# A nanobody against a Streptomyces sensor histidine kinase

The target, a sensor histidine kinase from an unclassified Streptomyces (possibly a single domain): MHDFVAHDISGIVVQAQAARFVAATDPAHAVLALERIEKAGLSALAAMDRTVRMLHGPEAAATEPLPDVSQLHLLVENFTVAGATEAHLDLPHPVTERLSREAGSVAYRIVVEGLTNIRRHAPDASRATVAFTPTATTVEIRITNDRGAGPSARRAPRSGGLGLPALTEHAQALGGTLAAGPHGDGGWQLTAVLPAAPPKEKSP

The starting nanobody, numbered sequentially like the target: QVQLVESGGGLVRTGGSLRLSCAASGSSLSLLSFKWYRQAPGLQREWIATIYSNGRVSYASSVEGRFTGSRENEETVYLYLNNLEPEDTAVYYCEVIVLRTGESYWGQGTQVTVSS

Computed backbone of the complex, before any changes:
């Protein structure tokens, strides 16, 4: 159990050492290493949370905070205030009640990866949207960005988002899907569909 | 516990303007983000603006250019509604999100009515 967390932490240390080695001569590469460190750190936190639940039982795990959809407001806020791209989160209230803890964690990681891809591949984007759309049995997550107006808006399209293969497998293991591609006039879109519990019936 | 008070709604003619306000009160308020929504009768609630903790504002495309959000201080925000049209008639709601917990609180809404 500790081997998975130790692997993520070891990866963080190696990437940090590499970033320090090149920081003065290749700052862009150092930034990429920091993005990988953030991803690995979030993965390690998720793995540690699953381990704590196994050791202490469901009640103990339920009282500890997890990265899930309740943390999305802070995530999107930090993205917006830290950069030039304005991100809007559309998170309808019922979504937090309709996703399992695992699906909520995957949803959070999908949003992290989507916003990271915008920062990396569309730095001139002026607007991004993170929208959750519930249906009777699913939640659709759409992360879109515009092209922006800067010089990078003319860059060649990059092959799909970095880090998406692992999230695609995880979404598929839950019975969902993950896809990414061009959107609108030079923008990009990441779309995920995750299973969700039906809406609770309300008395009149 | 957080309480919200919206105000500033009313009746206005087409092309007119209004200023809505939303004030949060309660204990231990820090790091707040505000969102404005509206809901016309029989329709779903529509997000229209987010006023971030640092004072930046994001708008829905349906209102961009006509509505302006601003932050007076950590606990009070405004929404300036300009060039109002009958389609803007709705109850306008404010949501405050406590960013550290993800908890949200809603006001009771303020009616905006735009006449021909």
């Amino acid at each position: 159990m500790h081997d998975f967390v130790a692997h993520d932490i070891s990866g963080i240390v190696v990437q940090a050492q590499a970033a320090r080695f090149v920081a003065a001569t290749d700052p862009a590469h150092a930034v990429l290493a920091l993005e990988r460190i953030e991803k690995a750190g979030l993965s390690a936190l998720a793995a540690m949370d699953r381990t704590v639940r196994m050791l202490h039982g469901p009640e103990a795990a339920a009282t500890e905070p997890l990265p899930d959809v309740s943390q999305l407001h802070l995530l999107v806020e930090n993205f917006t205030v830290a950069g030039a791209t304005e991100a809007h989160l559309d998170l309808p209230h019922p979504v937090t009640e309709r996703l399992s803890r695992e699906a909520g964690s995957v949803a959070y990681r999908i949003v992290v990866e989507g916003l990271t891809n915008i920062r990396r591949h569309a730095p001139d984007a002026s607007r991004a949207t993170v929208a959750f759309t519930p249906t009777a049995t699913t939640v659709e997550i759409r992360i879109t960005n515009d092209r922006g107006a800067g010089p990078s808006a003319r860059r060649a399209p990059r092959s799909g988002g970095l880090g998406l293969p692992a999230l695609t497998e995880h979404a598929q293991a839950l019975g969902g899907t993950l896809a990414a591609g061009p959107h609108g006039d030079g923008g990009w879109q990441l779309t995920a569909v995750l299973p969700a519990a039906p809406p609770k019936e309300k008395s009149p | 516990q957080v309480q919200l008070v919206e105000s500033g709604g009313g009746l206005v003619r087409t092309g007119g303007s209004l200023r809505l306000s939303c004030a949060a009160s309660g204990s231990s308020l820090s790091l707040l983000s505000f969102k404005w929504y509206r809901q016309a009768p029989g329709l779903q609630r529509e997000w229209i603006a987010t006023i971030y903790s640092n004072g930046r504002v994001s708008y829905a495309s349906s209102v961009e250019g006509r509505f302006t959000g601003s932050r007076e201080n950590e606990e009070t925000v405004y929404l300036y509604l300009n060039n109002l049209e009958p389609e803007d008639t709705a109850v306008y709601y404010c949501e405050v999100i406590v960013l550290r917990t993800g908890e949200s609180y809603w006001g009771q809404g303020t009616q905006v009515t735009v006449s021909s």

Every structure and binding outcome here is a computed prediction, with no measurement behind it.

## 1. S104R

The mutation S104R, in the nanobody's CDR3, gives a better predicted binder than the starting design. With serine, no reliable binding arrangement emerges. With arginine, the nanobody settles on the target and R104 hydrogen-bonds to the backbone of target loop residue L91, suggesting that a long hydrogen-bond donor helps anchor it. This design becomes the parent.

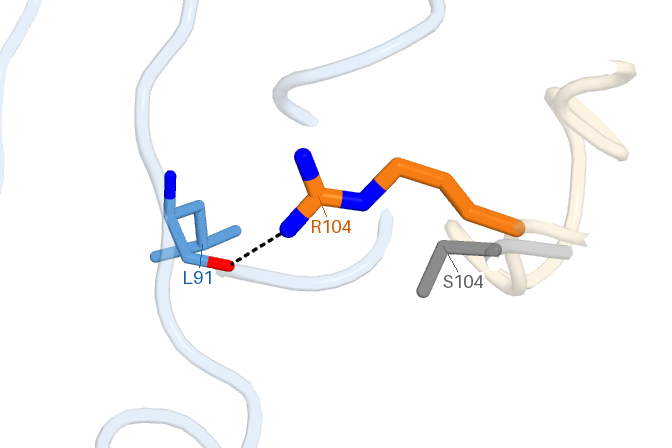
S104R beside target L91, with the old side chain gray, the new one orange and the target blue. Throughout, dashed lines are the polar contacts of just the one model drawn; the discussion ignores those that don't recur across predictions.

## 2. L29V and S58G

Combining L29V in CDR1 with S58G in CDR2 is expected to enhance affinity greatly. Position 29 has no lasting target contact before or after, and position 58 only grazes target E86 in both designs. The gains lie elsewhere: nanobody Y52 now rests against and hydrogen-bonds to target E86, while nanobody R56 meets target T80. The effect appears indirect, and neither mutation can be credited alone. Both are carried forward.

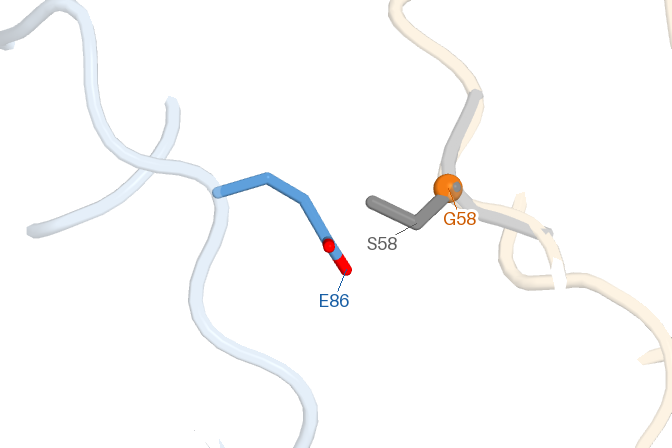
S58G near target E86, with the old binder superimposed on the new pose.

## 3. S53T

With S53T in CDR2, the design scores far below the parent. Serine hydrogen-bonds to target helix residue E77 through both backbone and side chain, whereas the threonine design has no dependable placement. Threonine keeps the hydroxyl, so its added methyl may crowd this close polar fit. S53 stays.

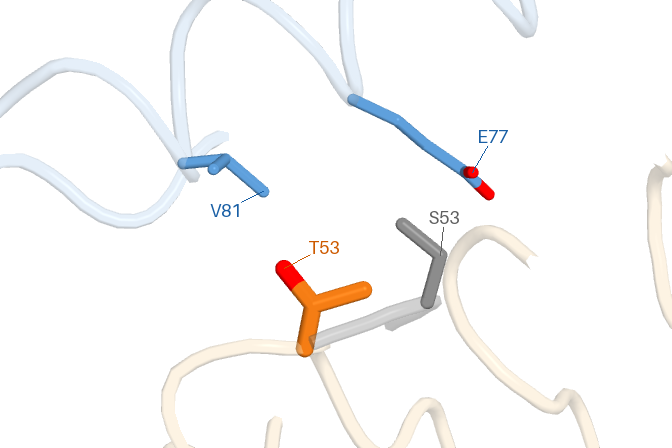
S53T with target E77 and V81.

## 4. T101Y

T101Y, in CDR3, makes a much poorer predicted binder. The parent's threonine only brushes target helix residue S70, yet with tyrosine the complex becomes uncertain. So slight a contact does not explain the loss, although a bulky ring might disturb the CDR3 loop. The mutation is dropped.

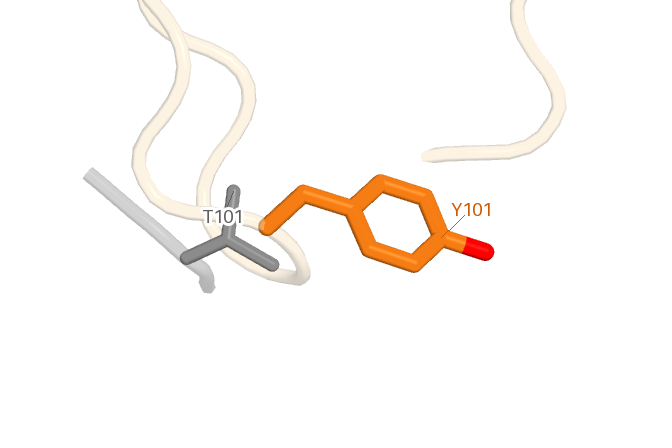
T101Y, with the variant superimposed on the parent's pose.

## 5. Y59R and R104N

The design pairing Y59R in CDR2 with R104N in CDR3 scores far below the parent. Position 59 keeps its backbone hydrogen bond to target R127. At 104, arginine bonds to the target's L91 backbone and lies against its H93, while the shorter asparagine only hydrogen-bonds to H93. Nanobody L99 also leaves target H73 and E77, as nanobody L32 moves against that helix. Lost reach at 104 is a plausible cause, but Y59R may contribute. Neither is kept.

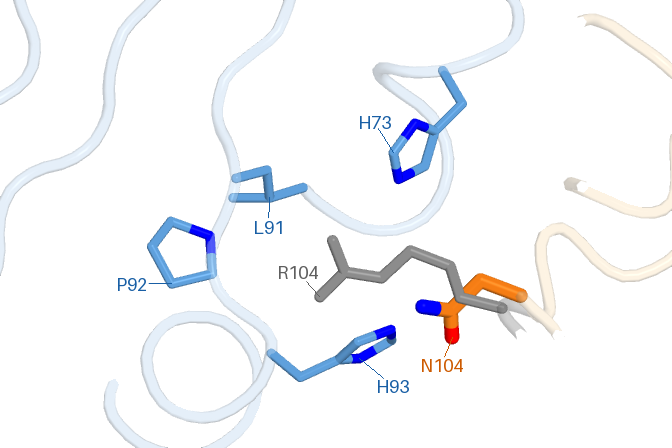
R104N with target H73, L91, P92 and H93.

## 6. T101K

Introducing T101K in CDR3 is expected to reduce affinity. Lysine, like threonine, merely skims target S70. However, nanobody L99 loses its hold on target H73 and E77, while nanobody L32 picks up target L74 and E77. Together with T101Y, this suggests that larger residues here upset the seating of CDR3. The parent is unchanged.

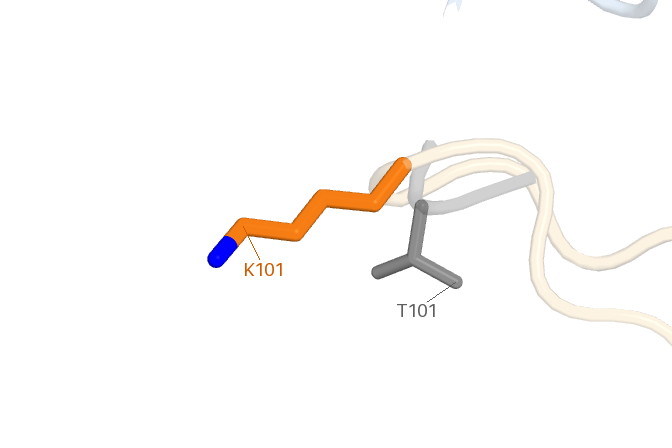
T101K, with no target residue near enough to draw.

## 7. N54Y and L99M

N54Y in CDR2 and L99M in CDR3 together yield a far poorer predicted binder. In the parent, both positions rest on a target helix, N54 against V81 and L99 against H73, L74 and E77. The variant finds no convincing orientation. Either the larger ring or the more flexible methionine could spoil the fit, and both are discarded.

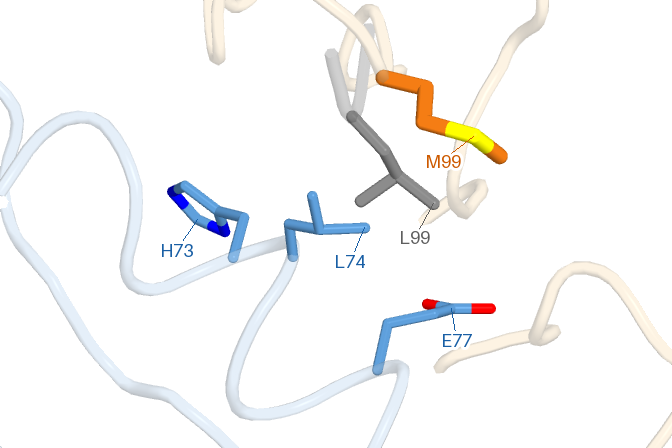
L99M superimposed on the parent's pose, beside target H73, L74 and E77.

## 8. K35F and S53H

Carrying K35F in CDR1 and S53H in CDR2, this design scores far below the parent. Lysine normally hydrogen-bonds to the backbone of target strand residue L89, and serine to target E77. The variant cannot be placed reliably. Phenylalanine has no side-chain donor, and histidine may crowd a site that also disfavors threonine, but their effects cannot be separated. The parent stands.

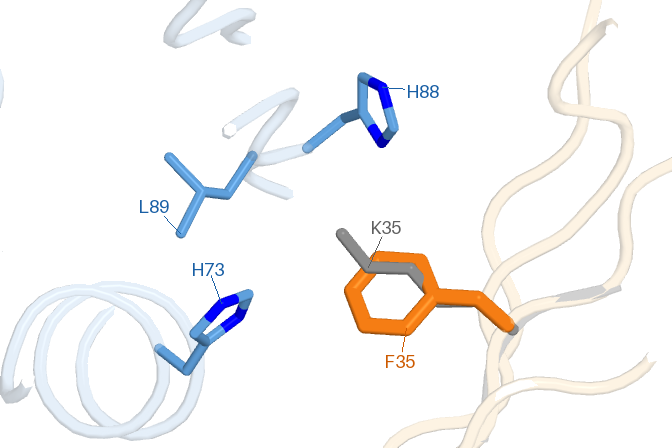
K35F superimposed on the parent's pose, beside target H73, H88 and L89.

## 9. I97N

The CDR3 mutation I97N is expected to reduce affinity sharply. Asparagine still lies against target H73, as isoleucine does, but nanobody L99 loses that histidine and target E77. New helix contacts from nanobody L32 and S33 do not compensate. A branched hydrophobic residue at 97 probably supports the packing of nearby L99, and isoleucine is retained.

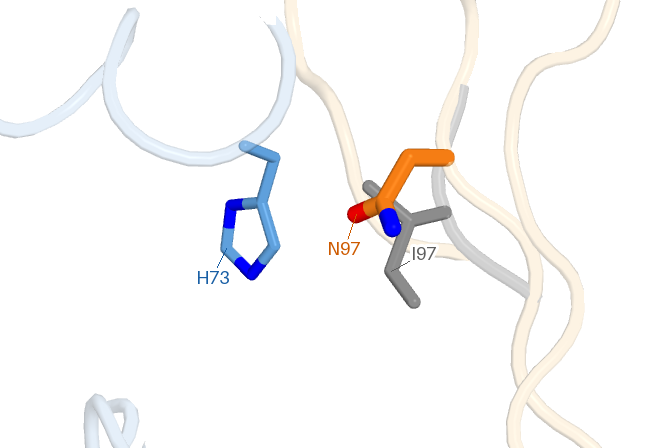
I97N beside target H73.

## 10. Y52H

Y52H, in CDR2, produces a poorer predicted binder. Tyrosine spans the target's helix and strand, lying against E77, T80 and E86 and hydrogen-bonding to E86 and the A87 backbone. Histidine bonds to target E77 and E86 and rests along the helix, but misses A87. Nanobody S33 also loses its bond to E77, and nanobody R56 its packing against E86. The smaller ring seems to bridge this site less well, and Y52 remains.

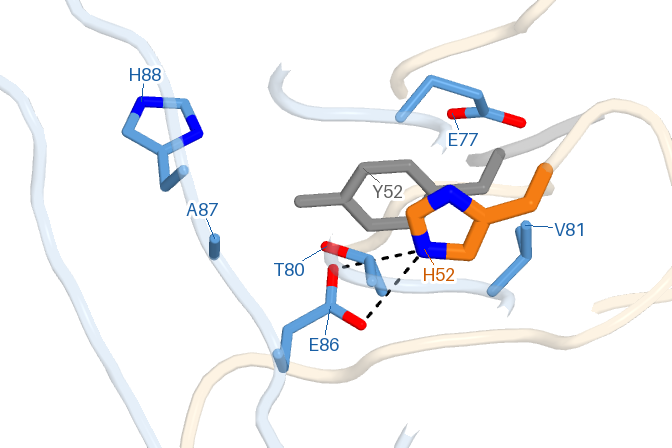
Y52H among target E77, T80, V81, E86, A87 and H88.

## 11. N54I

A design with N54I in CDR2 scores far below the parent. Asparagine sits against target V81, which might seem a natural partner for isoleucine, yet no well-defined complex results. The loop may depend on asparagine's polarity or backbone preferences, a reading also consistent with the design containing N54Y. Asparagine is kept.

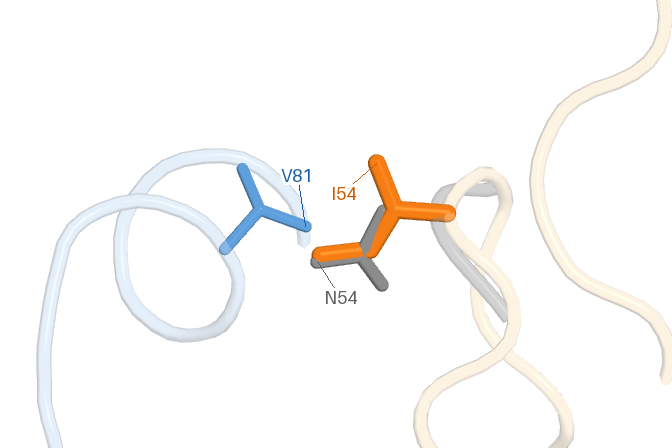
N54I superimposed on the parent's pose, beside target V81.

## 12. R56K and R104S

Together, R56K in CDR2 and R104S in CDR3 are expected to reduce affinity greatly. The parent's R56 hydrogen-bonds to the target backbone at T80, G83 and A84 and lies along T80 and E86, while its R104 holds target L91 and H93. Without these arginines, the binding mode is unresolved. Lysine keeps the charge but lacks arginine's broad array of donors, though reversing S104R could itself explain the loss. Neither mutation survives.

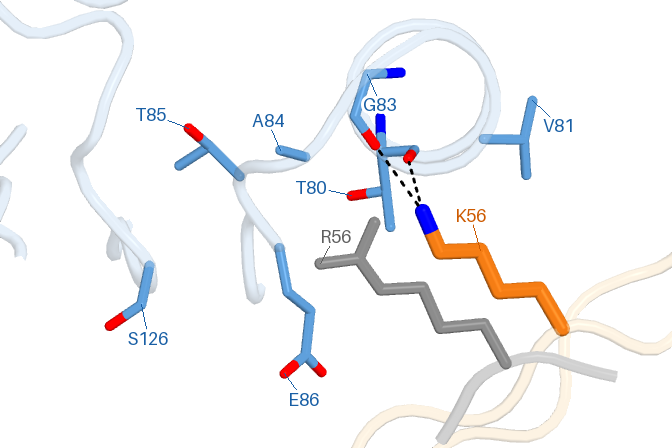
R56K with target T80, G83, A84, E86 and their neighbours.

## 13. Y52R

With Y52R in CDR2, the nanobody is a much poorer predicted binder. Arginine preserves tyrosine's packing against target E77 and T80 and its bond to the A87 backbone, and forms salt bridges with E77 and E86. Further polar contacts appear elsewhere, but nanobody S33 loses its bond to target E77, and nanobody N54 and R56 lose their packing against target V81 and E86. Charge pairing apparently cannot replace tyrosine's fit, and the parent is retained.

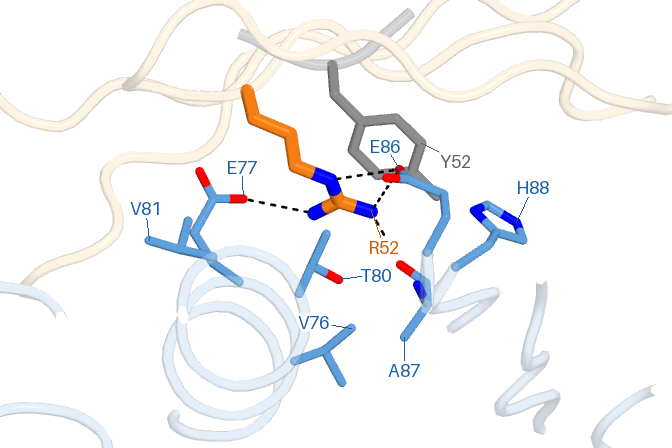
Y52R with target E77, T80, E86, A87 and their neighbours.

## 14. L32F

The design bearing L32F in CDR1 scores above the parent. Neither leucine nor phenylalanine makes a persistent target contact here, so direct interactions do not explain the gain. The ring might steady the loop next to nanobody S33, which bonds to target E77. This design becomes the parent.

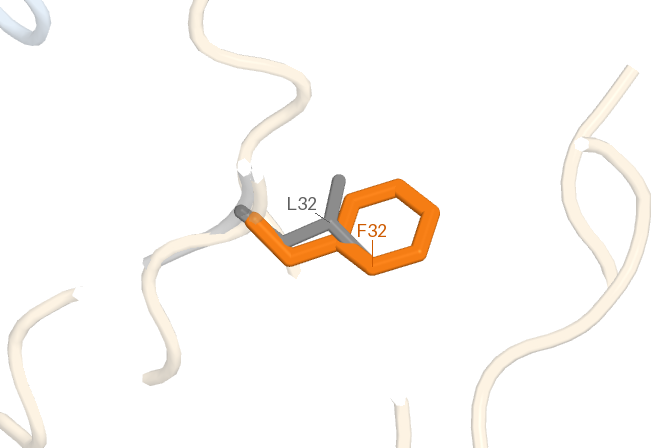
L32F, with the old binder superimposed on the new pose.

## 15. V29F and R104S

V29F in CDR1 plus R104S in CDR3 gives a far poorer predicted binder. Position 29 still has no stable target contact. Serine at 104 gives up arginine's packing against target H73 and H93 and its bond to the L91 backbone, and the nanobody shifts position. This fits an anchoring role for R104, although V29F may share responsibility. Both are set aside.

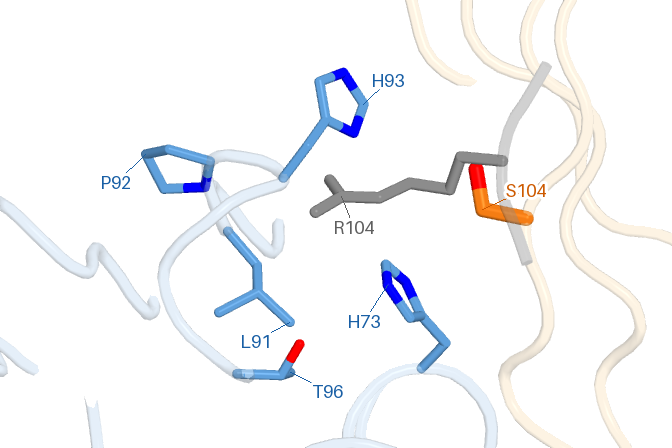
R104S with target H73, L91, P92, H93 and T96.

## 16. R56H

R56H, in CDR2, is expected to reduce affinity substantially. Histidine stays against target E86 but loses arginine's packing against T80 and its hydrogen bonds to the T80, G83 and A84 backbone. As the only mutation, it isolates the importance of R56, whose reach and donors probably suit the carbonyls exposed where the target helix ends. Arginine stays.

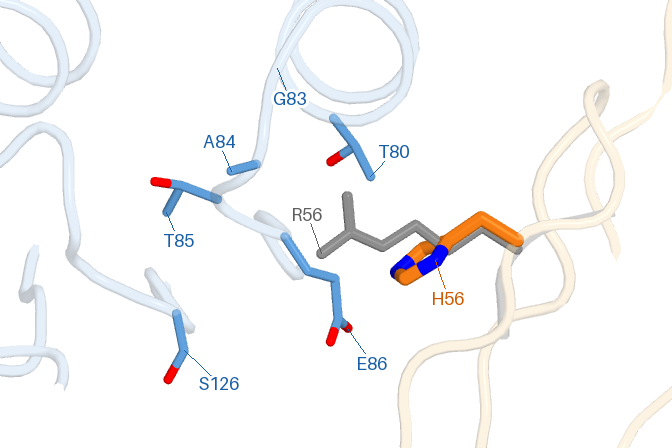
R56H with target T80, G83, A84, E86 and their neighbours.

## What the target asks of a binder

The best design carries L29V, L32F, S58G and S104R. It scores far above the starting nanobody, and its interface is predicted with confidence.

Its sequence is: QVQLVESGGGLVRTGGSLRLSCAASGSSVSLFSFKWYRQAPGLQREWIATIYSNGRVGYASSVEGRFTGSRENEETVYLYLNNLEPEDTAVYYCEVIVLRTGERYWGQGTQVTVSS

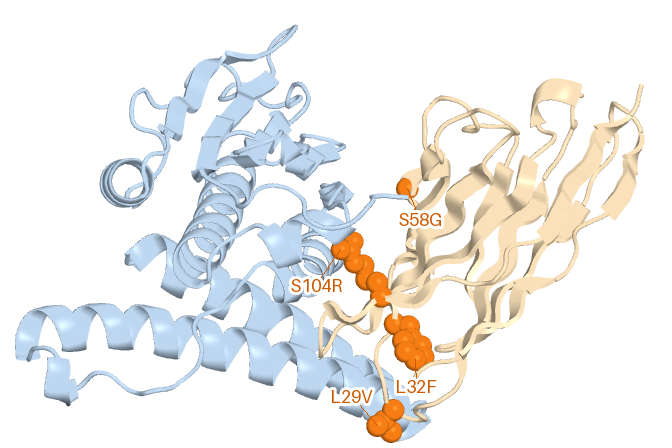
The final complex, with the target pale blue, the binder pale orange and side chains that differ from the start as orange spheres.

The predictions favor long hydrogen-bond donors aimed at the target's backbone: arginine at binder position 56 for T80, G83 and A84, and at 104 for L91. Binder K35 bonds similarly to target L89, though it is never varied alone. Along the target helix, the preferred binder residues are tyrosine at 52 to bridge to the strand, a small serine at 53 for E77, asparagine at 54 beside V81, and hydrophobic I97 and probably L99 against H73. Binder S33, W47, E95, W106 and the Y59 backbone complete the modelled interface.

The predictions disfavor shortening either arginine, enlarging position 53 or 101, making 54 hydrophobic or 97 polar, and trading Y52 for salt bridges. Designs that pull binder L99 away from target H73 and E77 score lower even when other contacts appear. Beyond R104, the predicted gains come from positions with little or no target contact, through F32 and the V29 and G58 pair, which leave the main interface side chains intact.